At the centre of this binding site sits a single glutamate, the only acidic residue on a face otherwise crowded with lysines, arginines and histidines. A binder has to satisfy that one negative charge, live with the positive charges around it, and still bury the greasy patches between them. The target is an orphan protein from bacteria, and the binder is a nanobody, a single antibody domain that reaches out with three loops, CDR1, CDR2 and CDR3. The structures and binding effects described here are all computed predictions; none has been measured.

Target sequence: MKKTFTLNHEKIKYPRMVDAAKHEVKKYLKRERNKTLPVDADYWAFDCKFGNTAEDAQVVHVAEISNSISEIEKQGLESFYVEIIARAAQRQVQDFDDEV
Starting nanobody sequence: QVQLQESGGGLVQAGGSLRLSCAASGSGVYILSTGWYRQAPGKEREQVAGINYWGITYYADSVKGRFTISRDNDTVYLQMNSLKPEDTAVYYCAADTNGFDPDSEYYDYWGQGTQVTVSS

In silico complex, binder last:
């Protein structure tokens, strides 16, 4: 997901737009976590960016996204950008060459 | 009120492509999610794709990688590539004015449908 969420709407009030945006991000994450893993992967990791715009976006942990959206609402900003890229990952193991 | 008109259906050979269009008229600014459904004879109607106000998409597993939904203002498109005989159906667009889910279980407005026929 690489999306700008506009939060102003002619009909829907701002707090409801913010709540709907949070819901759509959460729903997207749930779908990505439920995708079938490749045979050599242990879990889905997420590489995320968040900002007021795509140009201002900074790396964030996936768990911080909801609070970042709440900060947008607190400032009364009209949009935000979020990037969520799923990556098949392996749990860290001791990866020594056993010829050592 | 929202009125939906599908176009772009027709006859195509297997492996071919079609582009369906769903044009909204009336109060189209109130559309929060648009879906494409299909119904083949003797089958239940199924959602194949959806797109919401923010451009978040949904695809049924049967069409992933072959179909692409997009939106340009008041028109929603379904690009259908690598078509198979099992894609033969009447295709409907539908609009939700109450929720943002691209896989909504409820749609307020429906088009009249366009026939897609894929020959082997």
């Amino acid at each position: 997901m690489k999306k700008t969420f506009t939060l102003n709407h002619e009909k829907i009030k701002y707090p409801r737009m913010v709540d709907a945006a949070k819901h759509e991000v959460k729903k997207y994450l749930k779908r990505e976590r439920n995708k079938t893993l490749p045979v050599d992967a242990d879990y889905w990791a997420f590489d995320c960016k968040f900002g007021n715009t795509a140009e201002d976006a900074q790396v964030v942990h996936v768990a911080e996204i909801s609070n970042s959206i709440s900060e947008i609402e607190k400032q009364g900003l009209e949009s935000f950008y979020v990037e969520i890229i799923a990556r098949a990952a392996q749990r860290q193991v001791q990866d020594f060459d056993d010829e050592v | 009120q929202v009125q939906l008109q599908e176009s772009g259906g027709g006859l195509v050979q297997a492996g071919g492509s079609l582009r369906l269009s769903c044009a909204a008229s009336g109060s189209g600014v109130y559309i929060l999610s648009t879906g494409w459904y299909r119904q083949a004879p003797g089958k239940e109607r199924e959602q194949v794709a959806g797109i919401n106000y923010w451009g978040i998409t949904y695809y049924a597993d049967s069409v992933k990688g072959r179909f692409t939904i997009s939106r340009d203002n008041d028109t929603v498109y379904l690009q259908m590539n690598s078509l198979k005989p099992e894609d033969t159906a009447v295709y409907y667009c539908a609009a939700d004015t109450n929720g943002f889910d691209p896989d909504s279980e409820y749609y307020d407005y429906w088009g009249q449908g366009t026939q897609v026929t894929v020959s082997s």

Residues are numbered sequentially along each chain, not by an antibody scheme. The glutamate is target Glu24. In the starting model, the binder's Trp54, in CDR2, packs on it and on target Phe5, Met17, Ala20 and Ala21. Beside Trp54, Ile56 covers Met1, Phe5 and Glu24, while Tyr53 rests on His9 and Met17. From CDR1, Tyr30 meets Lys11 and Leu32 meets Ile12. In CDR3, Phe100 packs on Ile12, Met17, Ala20 and Glu24, and Asp101 and Asp103 form salt bridges with the target's basic residues.

## Round 1: L32Y + Y53D

This round changes two loops at once. Leu32 in CDR1 packs on target Ile12, and Tyr53 in CDR2 packs on His9 and Met17. The first substitution adds an aromatic ring with a hydroxyl; the second replaces a ring with a short, negatively charged side chain.

Predicted binding is greatly reduced, so the starting design remains the best design so far. The model finds no trustworthy placement for the variant, which leaves no new contacts to read. One possible reason is that aspartate cannot replace the packing of a tyrosine ring on Met17, but the two substitutions were made together and their effects cannot be separated.

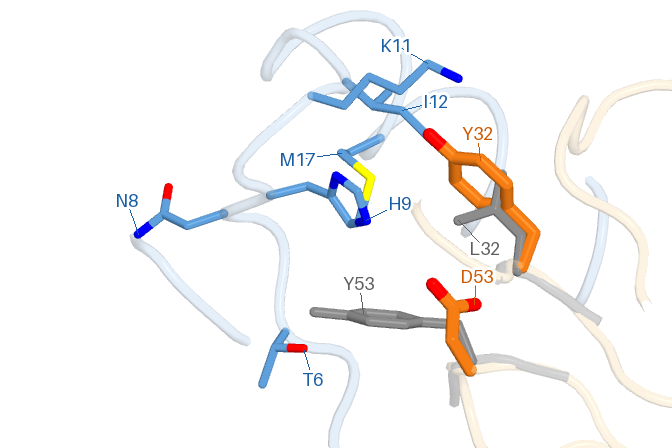
L32Y + Y53D laid onto the earlier design's pose, with the old side chains in gray, the new ones in orange and target residues including His9, Ile12 and Met17 in blue. Here and below, any dashes link polar atoms that lie close in one sampled model; the description keeps to bonds found in a majority of the models.

## Round 2: Y53W + I56M

Both substitutions fall in CDR2. Tyr53 again starts from its packing on target His9 and Met17, and Ile56 from Met1, Phe5 and Glu24. Each new side chain stays largely nonpolar: tryptophan is larger than tyrosine, and methionine is longer and more flexible than isoleucine.

Predicted affinity falls by a large margin, and neither change is kept. Once more the binder has no reliable modelled position. Hydrophobic character alone evidently does not rescue the pair; the extra bulk of tryptophan may be hard to fit, though the model cannot show which change matters.

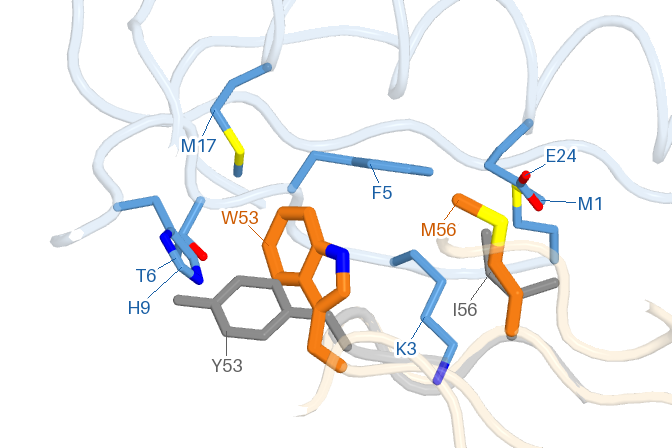
I56M + Y53W laid onto the earlier design's pose, near target Met1, Phe5, His9, Met17 and Glu24.

## Round 3: Y30L + D101N

Tyr30, in CDR1, packs on target Lys11. Asp101, in CDR3, forms a salt bridge with Lys27 while lying uncomfortably close to the like-charged Glu24. Leucine removes the ring at position 30, and asparagine removes the charge at position 101 while keeping nearly the same size.

The variant is predicted to bind far less well, and the starting design stands. No dependable pose emerges. Losing the negative charge that pairs with Lys27 is a plausible contributor, but the loss of the tyrosine ring could matter as much.

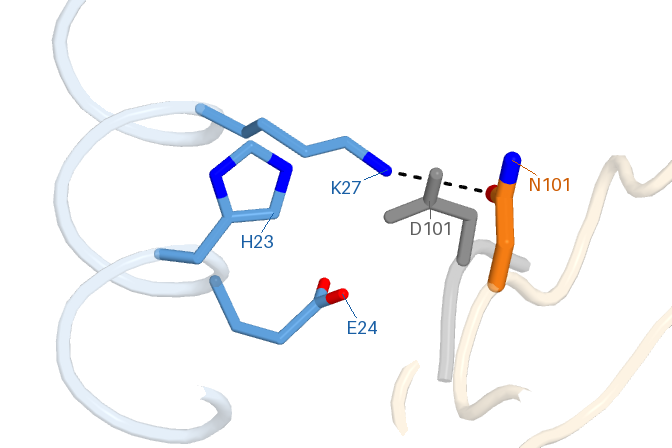
D101N in CDR3, near target His23, Glu24 and Lys27.

## Round 4: D96E + F100Y

Both substitutions are in CDR3. Asp96 has no steady contact with the target, whereas Phe100 packs on Ile12, Met17, Ala20 and Glu24. Glutamate keeps the charge of aspartate but reaches further by one carbon; tyrosine adds a hydroxyl to the phenylalanine ring.

Predicted binding is greatly improved, and both substitutions are carried forward. The whole pose shifts. Glu96 now packs on His23, hydrogen-bonds to it and forms a salt bridge with Lys27, despite lying near Glu24. Tyr100 packs on Lys11 and Ile12, and its backbone pairs with that of Lys13. Tyr30 gains His9 and Ile12, and Leu32 gains Ala20, while the backbone bonds from Gly55 to Lys3 and from Asn98 to Arg16 disappear. The longer reach of glutamate toward basic partners probably helps, but this round does not divide the credit.

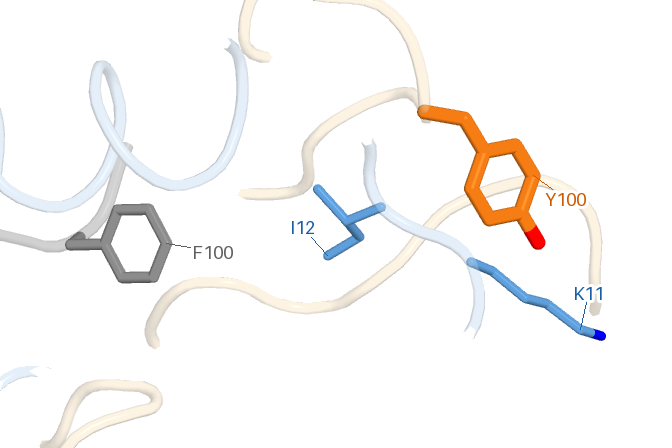
F100Y, with the old binder laid onto the new pose, near target Lys11 and Ile12.

## Round 5: W54I

Trp54, at the heart of CDR2, packs on target Phe5, Met17, Ala20, Ala21 and Glu24. It also makes two hydrogen bonds, one from its backbone to Lys3 and one from its side chain to the backbone of Thr6. Isoleucine is nonpolar too, but much smaller and without a ring.

This single substitution is predicted to weaken binding severely, so Trp54 stays. Ile54 touches only Phe5, and neighbouring Tyr53 loses its packing on His9. The likely reason is size: isoleucine is too small to cover the surface that tryptophan covers, and it cannot form the side-chain hydrogen bond.

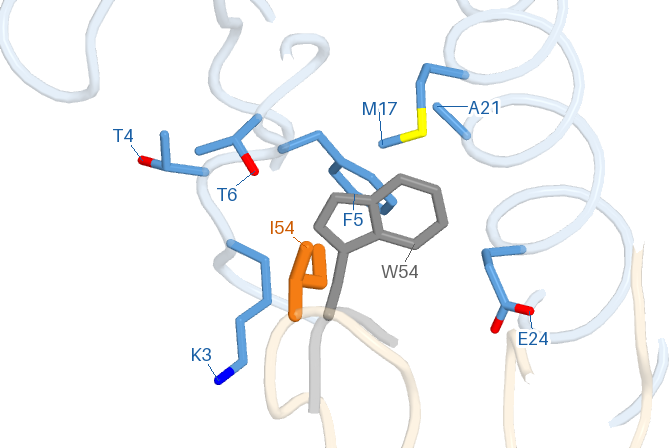
W54I in CDR2, near target Phe5, Thr6, Met17, Ala21 and Glu24.

## Round 6: Y53R + S104V

Tyr53 still packs on target His9 and Met17. Ser104, in CDR3, uses its backbone to hydrogen-bond to Arg16. Arginine brings a positive charge to position 53, and valine replaces a small polar side chain with a branched, nonpolar one.

Predicted affinity drops sharply, and neither substitution is adopted. The model offers no confident arrangement of the variant. An added positive charge is a poor match for a face this basic, which may explain part of the loss, although S104V cannot be excluded as a cause.

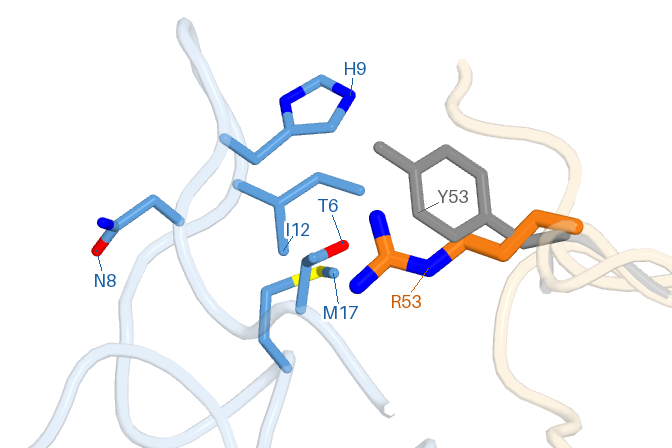
Y53R laid onto the earlier design's pose, near target His9, Ile12 and Met17.

## Round 7: Y30F

Since the pose shifted, Tyr30 in CDR1 packs on target His9 and Ile12. Phenylalanine keeps the ring and removes only the hydroxyl.

Predicted binding is improved, and Phe30 joins the best design so far. The ring now packs on Ile12 and Met17. Elsewhere, Leu32 gains contact with His23, and Ile56 with Tyr28. A fully nonpolar ring probably suits the greasy side chains of Ile12 and Met17 better than one carrying a hydroxyl.

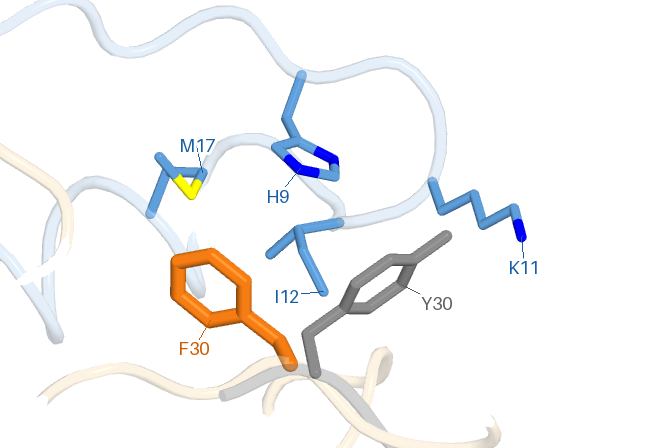
Y30F in CDR1, near target His9, Lys11, Ile12 and Met17.

## Round 8: L32I

Leu32, in CDR1, packs on target Ala20, His23 and Glu24. Isoleucine has the same number of atoms and the same nonpolar character, with its branch placed closer to the backbone.

Predicted affinity is essentially unchanged, and leucine is retained. Ile32 keeps Ala20 and Glu24 but lets go of His23. The two side chains are so alike in size and polarity that a near tie is unsurprising.

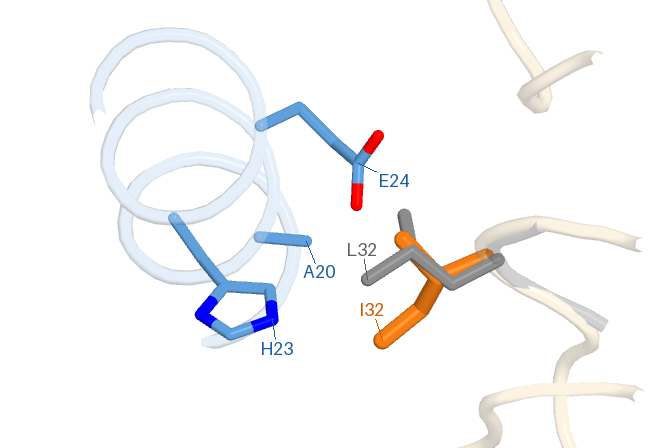
L32I in CDR1, near target Ala20, His23 and Glu24.

## Round 9: G55S

Gly55 lies in CDR2 between Trp54 and Ile56, where it only grazes target Lys3. Serine adds a small polar side chain.

The prediction barely moves, and glycine stays. Ser55 makes the same faint contact with Lys3. Away from the change, binder Asp61 gains a hydrogen bond to the backbone of Thr36, with no visible benefit overall. The new side chain is probably too small to disturb the loop or to add much to it.

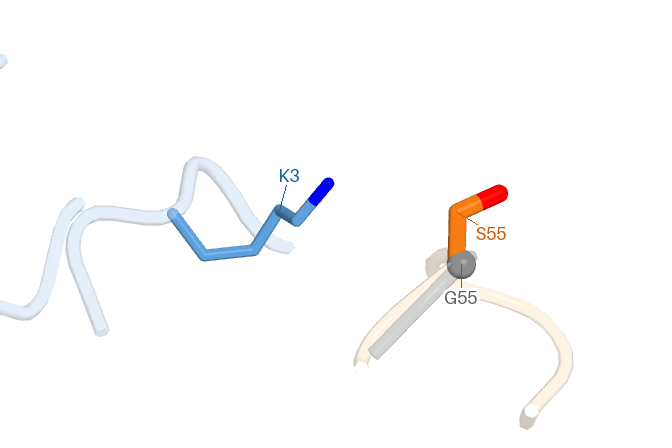
G55S in CDR2, near target Lys3.

## Round 10: Y53S + D101Q

Tyr53 packs on target His9 and Met17. Asp101, in its shifted position, forms a salt bridge with Lys13, and its backbone hydrogen-bonds to Arg16. Serine is small and polar; glutamine is longer than aspartate and uncharged.

Predicted binding is greatly reduced, and the best design so far is unaltered. Ser53 has no lasting contact with the target, and Gln101 merely brushes Arg16. Ile56 also loses Tyr28, and the backbone of Ser104 loses its bond to Arg16. A ring and a charge have both gone, and either loss could be responsible.

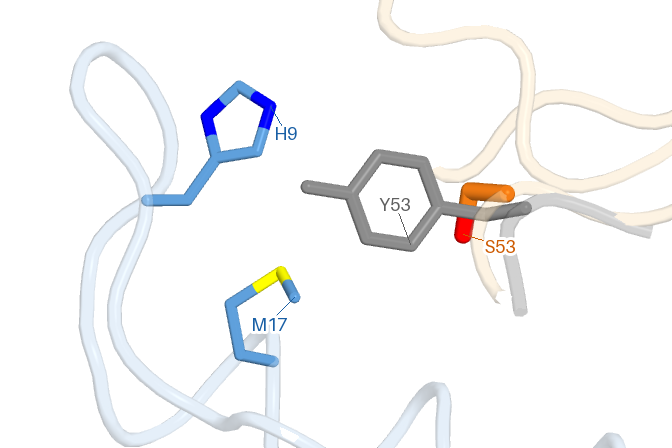
Y53S in CDR2, near target His9 and Met17.

## Round 11: S104A

Ser104, in CDR3, hydrogen-bonds to target Arg16 through its backbone. Alanine removes the side-chain hydroxyl and little else.

Predicted affinity holds steady, and serine is kept. Ala104 makes the same backbone bond to Arg16. Because that bond does not depend on the side chain, losing the hydroxyl probably costs little.

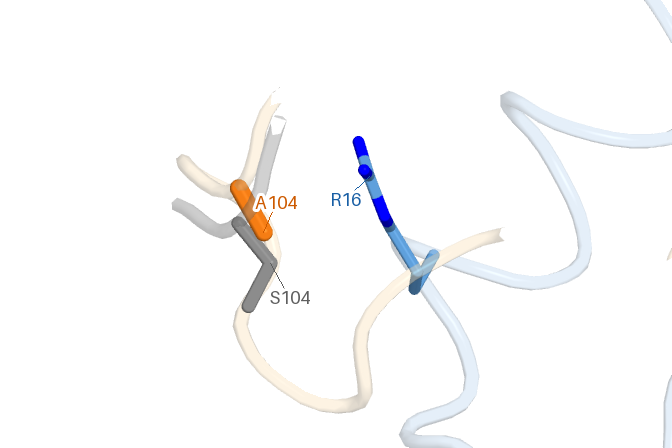
S104A in CDR3, near target Arg16.

## Round 12: G99Q

Gly99, in CDR3, lightly touches target Ile12 and Arg16. Glutamine puts a long polar side chain where there was none.

Binding is predicted to weaken, and glycine remains. Gln99 finds no stable partner of its own, and CDR1 rearranges: Phe30 exchanges Met17 for Lys11, while Leu32 gives up His23 and Glu24 for Ile12 and Arg16. The added bulk probably pushes neighbouring residues out of a better arrangement.

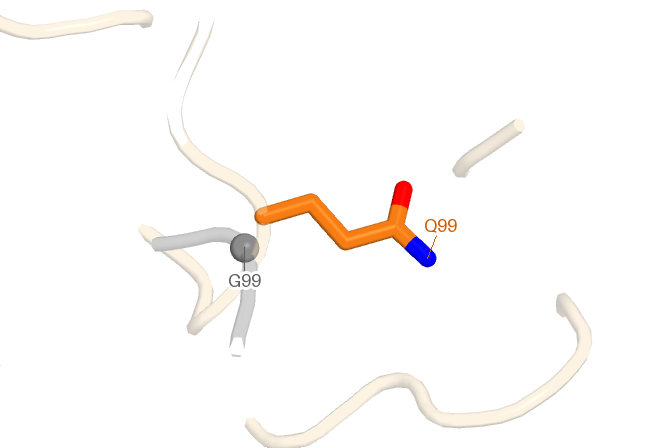
G99Q in CDR3, with no target residue close enough to be drawn.

## Round 13: N98L

Asn98, also in CDR3, packs on target Arg16. Leucine is similar in size but nonpolar.

Predicted binding is improved, and Leu98 is carried forward. Its own contacts are slight, no more than a light touch on Arg16 and Ala20. Elsewhere, Asp61 bonds to the backbone of Thr36 and the side chain of Ser104 bonds to Arg16, while Leu32 loses His23. These contacts do not clearly explain the gain.

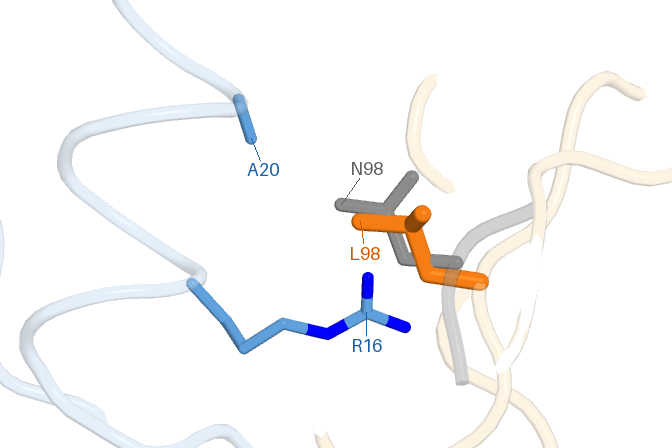
N98L in CDR3, near target Arg16 and Ala20.

## Round 14: Y100F

Tyr100, in CDR3, packs on target Lys11 and Ile12. Phenylalanine returns the position to its original residue, but now in a binder that carries Glu96, Phe30 and Leu98.

The computed result is a near tie, and tyrosine stays. Phe100 packs on the same two residues, so the ring appears to matter more than the hydroxyl. This also hints that D96E supplied much of the gain when the two substitutions arrived together, though the surrounding design has changed since then.

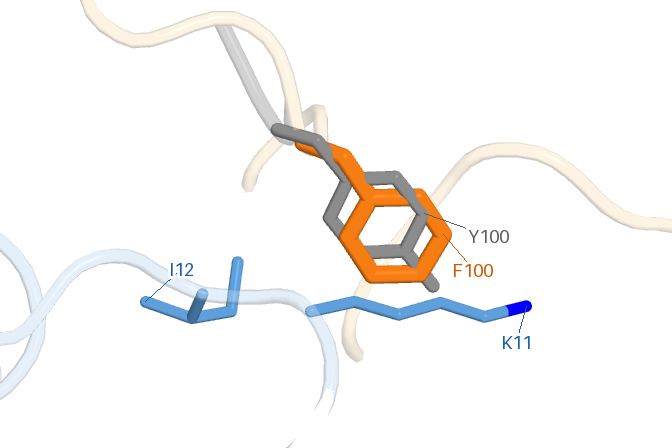
Y100F in CDR3, near target Lys11 and Ile12.

## Round 15: F30K

Phe30, in CDR1, packs on target His9, Ile12 and Met17. Lysine exchanges the ring for a flexible chain ending in a positive charge.

Predicted affinity falls, and phenylalanine is kept. Lys30 still reaches His9 and Ile12 but no longer packs on Met17. A charged chain is likely a poorer cover than an aromatic ring for this nonpolar patch.

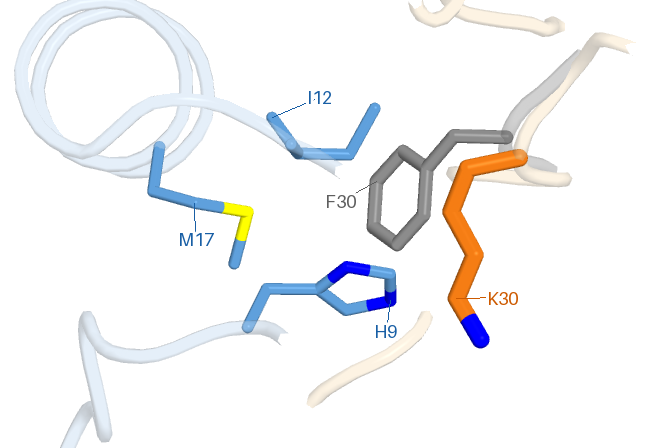
F30K in CDR1, near target His9, Ile12 and Met17.

## Round 16: N52F

Asn52, in CDR2, packs on target Glu24 and hydrogen-bonds to it. Phenylalanine is larger and cannot form that bond through its side chain.

The change is predicted to be severely damaging, and asparagine remains. Phe52 does pack on Glu24, Lys27 and Arg31, yet Ser33 loses its hydrogen bond to Lys27 and Tyr53 its packing on His9. More contact does not mean better contact here: a nonpolar ring probably cannot repay charged residues for the polar partners they lose.

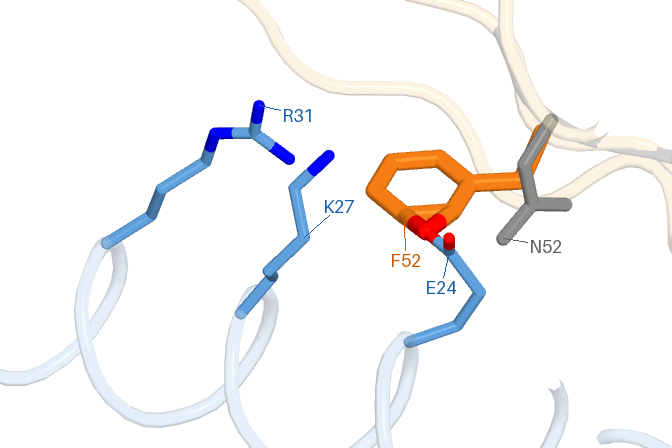
N52F in CDR2, near target Glu24, Lys27 and Arg31.

## Round 17: P102Q

Pro102, in CDR3, just reaches target Lys13 and Arg16. Glutamine replaces a rigid, nonpolar residue with a flexible, polar one.

Predicted binding is about the same, and proline stays. Gln102 makes the same marginal contacts, while the side chain of Ser104 loses its hydrogen bond to Arg16. A residue that touches the target this lightly probably has little influence on binding.

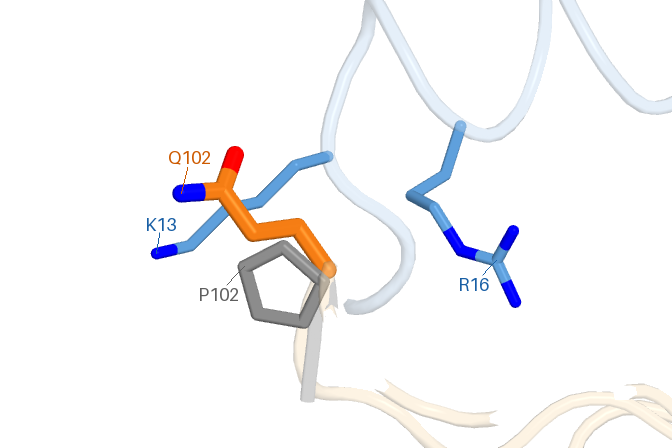
P102Q in CDR3, near target Lys13 and Arg16.

## The overall best design

The overall best is the design reached with N98L. It differs from the starting nanobody by D96E + F100Y, Y30F and N98L, and its predicted binding is far better than the start's.

Final nanobody sequence: QVQLQESGGGLVQAGGSLRLSCAASGSGVFILSTGWYRQAPGKEREQVAGINYWGITYYADSVKGRFTISRDNDTVYLQMNSLKPEDTAVYYCAAETLGYDPDSEYYDYWGQGTQVTVSS

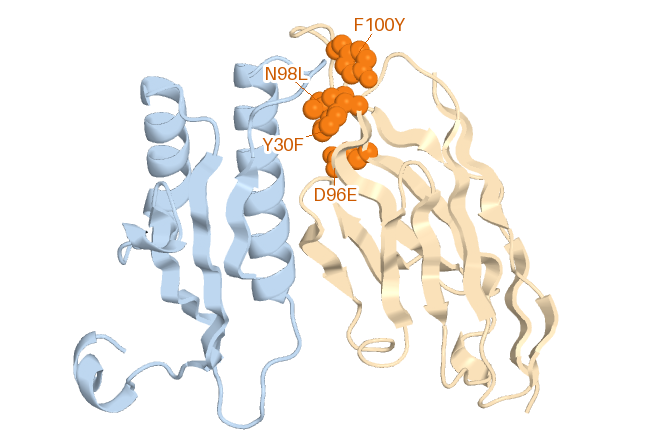
The whole final complex, with the target in pale blue, the binder in pale orange and the side chains that differ from the start shown as orange spheres.

## What this target wants from a binder

The predictions favor a large aromatic anchor at position 54. Tryptophan there covers Phe5, Met17, Ala20, Ala21 and Glu24, and isoleucine alone is far too little. Next to it, position 52 calls for a polar side chain that can hydrogen-bond to Glu24, rather than a bulky nonpolar ring.

Tyrosine looks best left in place at position 53, over His9 and Met17. Aspartate, tryptophan, arginine and serine all accompany large predicted losses, but each came with a second substitution, so the case is strong without being isolated. Position 30 favors phenylalanine against Ile12 and Met17, with tyrosine weaker and lysine weaker than phenylalanine too. Position 32 accepts either leucine or isoleucine.

In CDR3, negative charge suits the basic surroundings. Glutamate at position 96 can reach His23 and Lys27, and its arrival coincides with a large predicted gain shared with F100Y. Aspartate at position 101 is probably worth keeping, although both attempts to neutralize it were paired with other changes. Position 100 needs a ring, with or without a hydroxyl, as far as the variants tried can show. Leucine is favored at position 98 for reasons the contacts leave unclear, and glycine is preferred to glutamine at position 99.

The predictions advise against shrinking the tryptophan anchor, placing a nonpolar ring over the charged residues around Glu24, or crowding the tight turn at position 99. Positions 55 and 102, which barely meet the target, offer more freedom, as does the side chain at position 104 when serine is trimmed to alanine.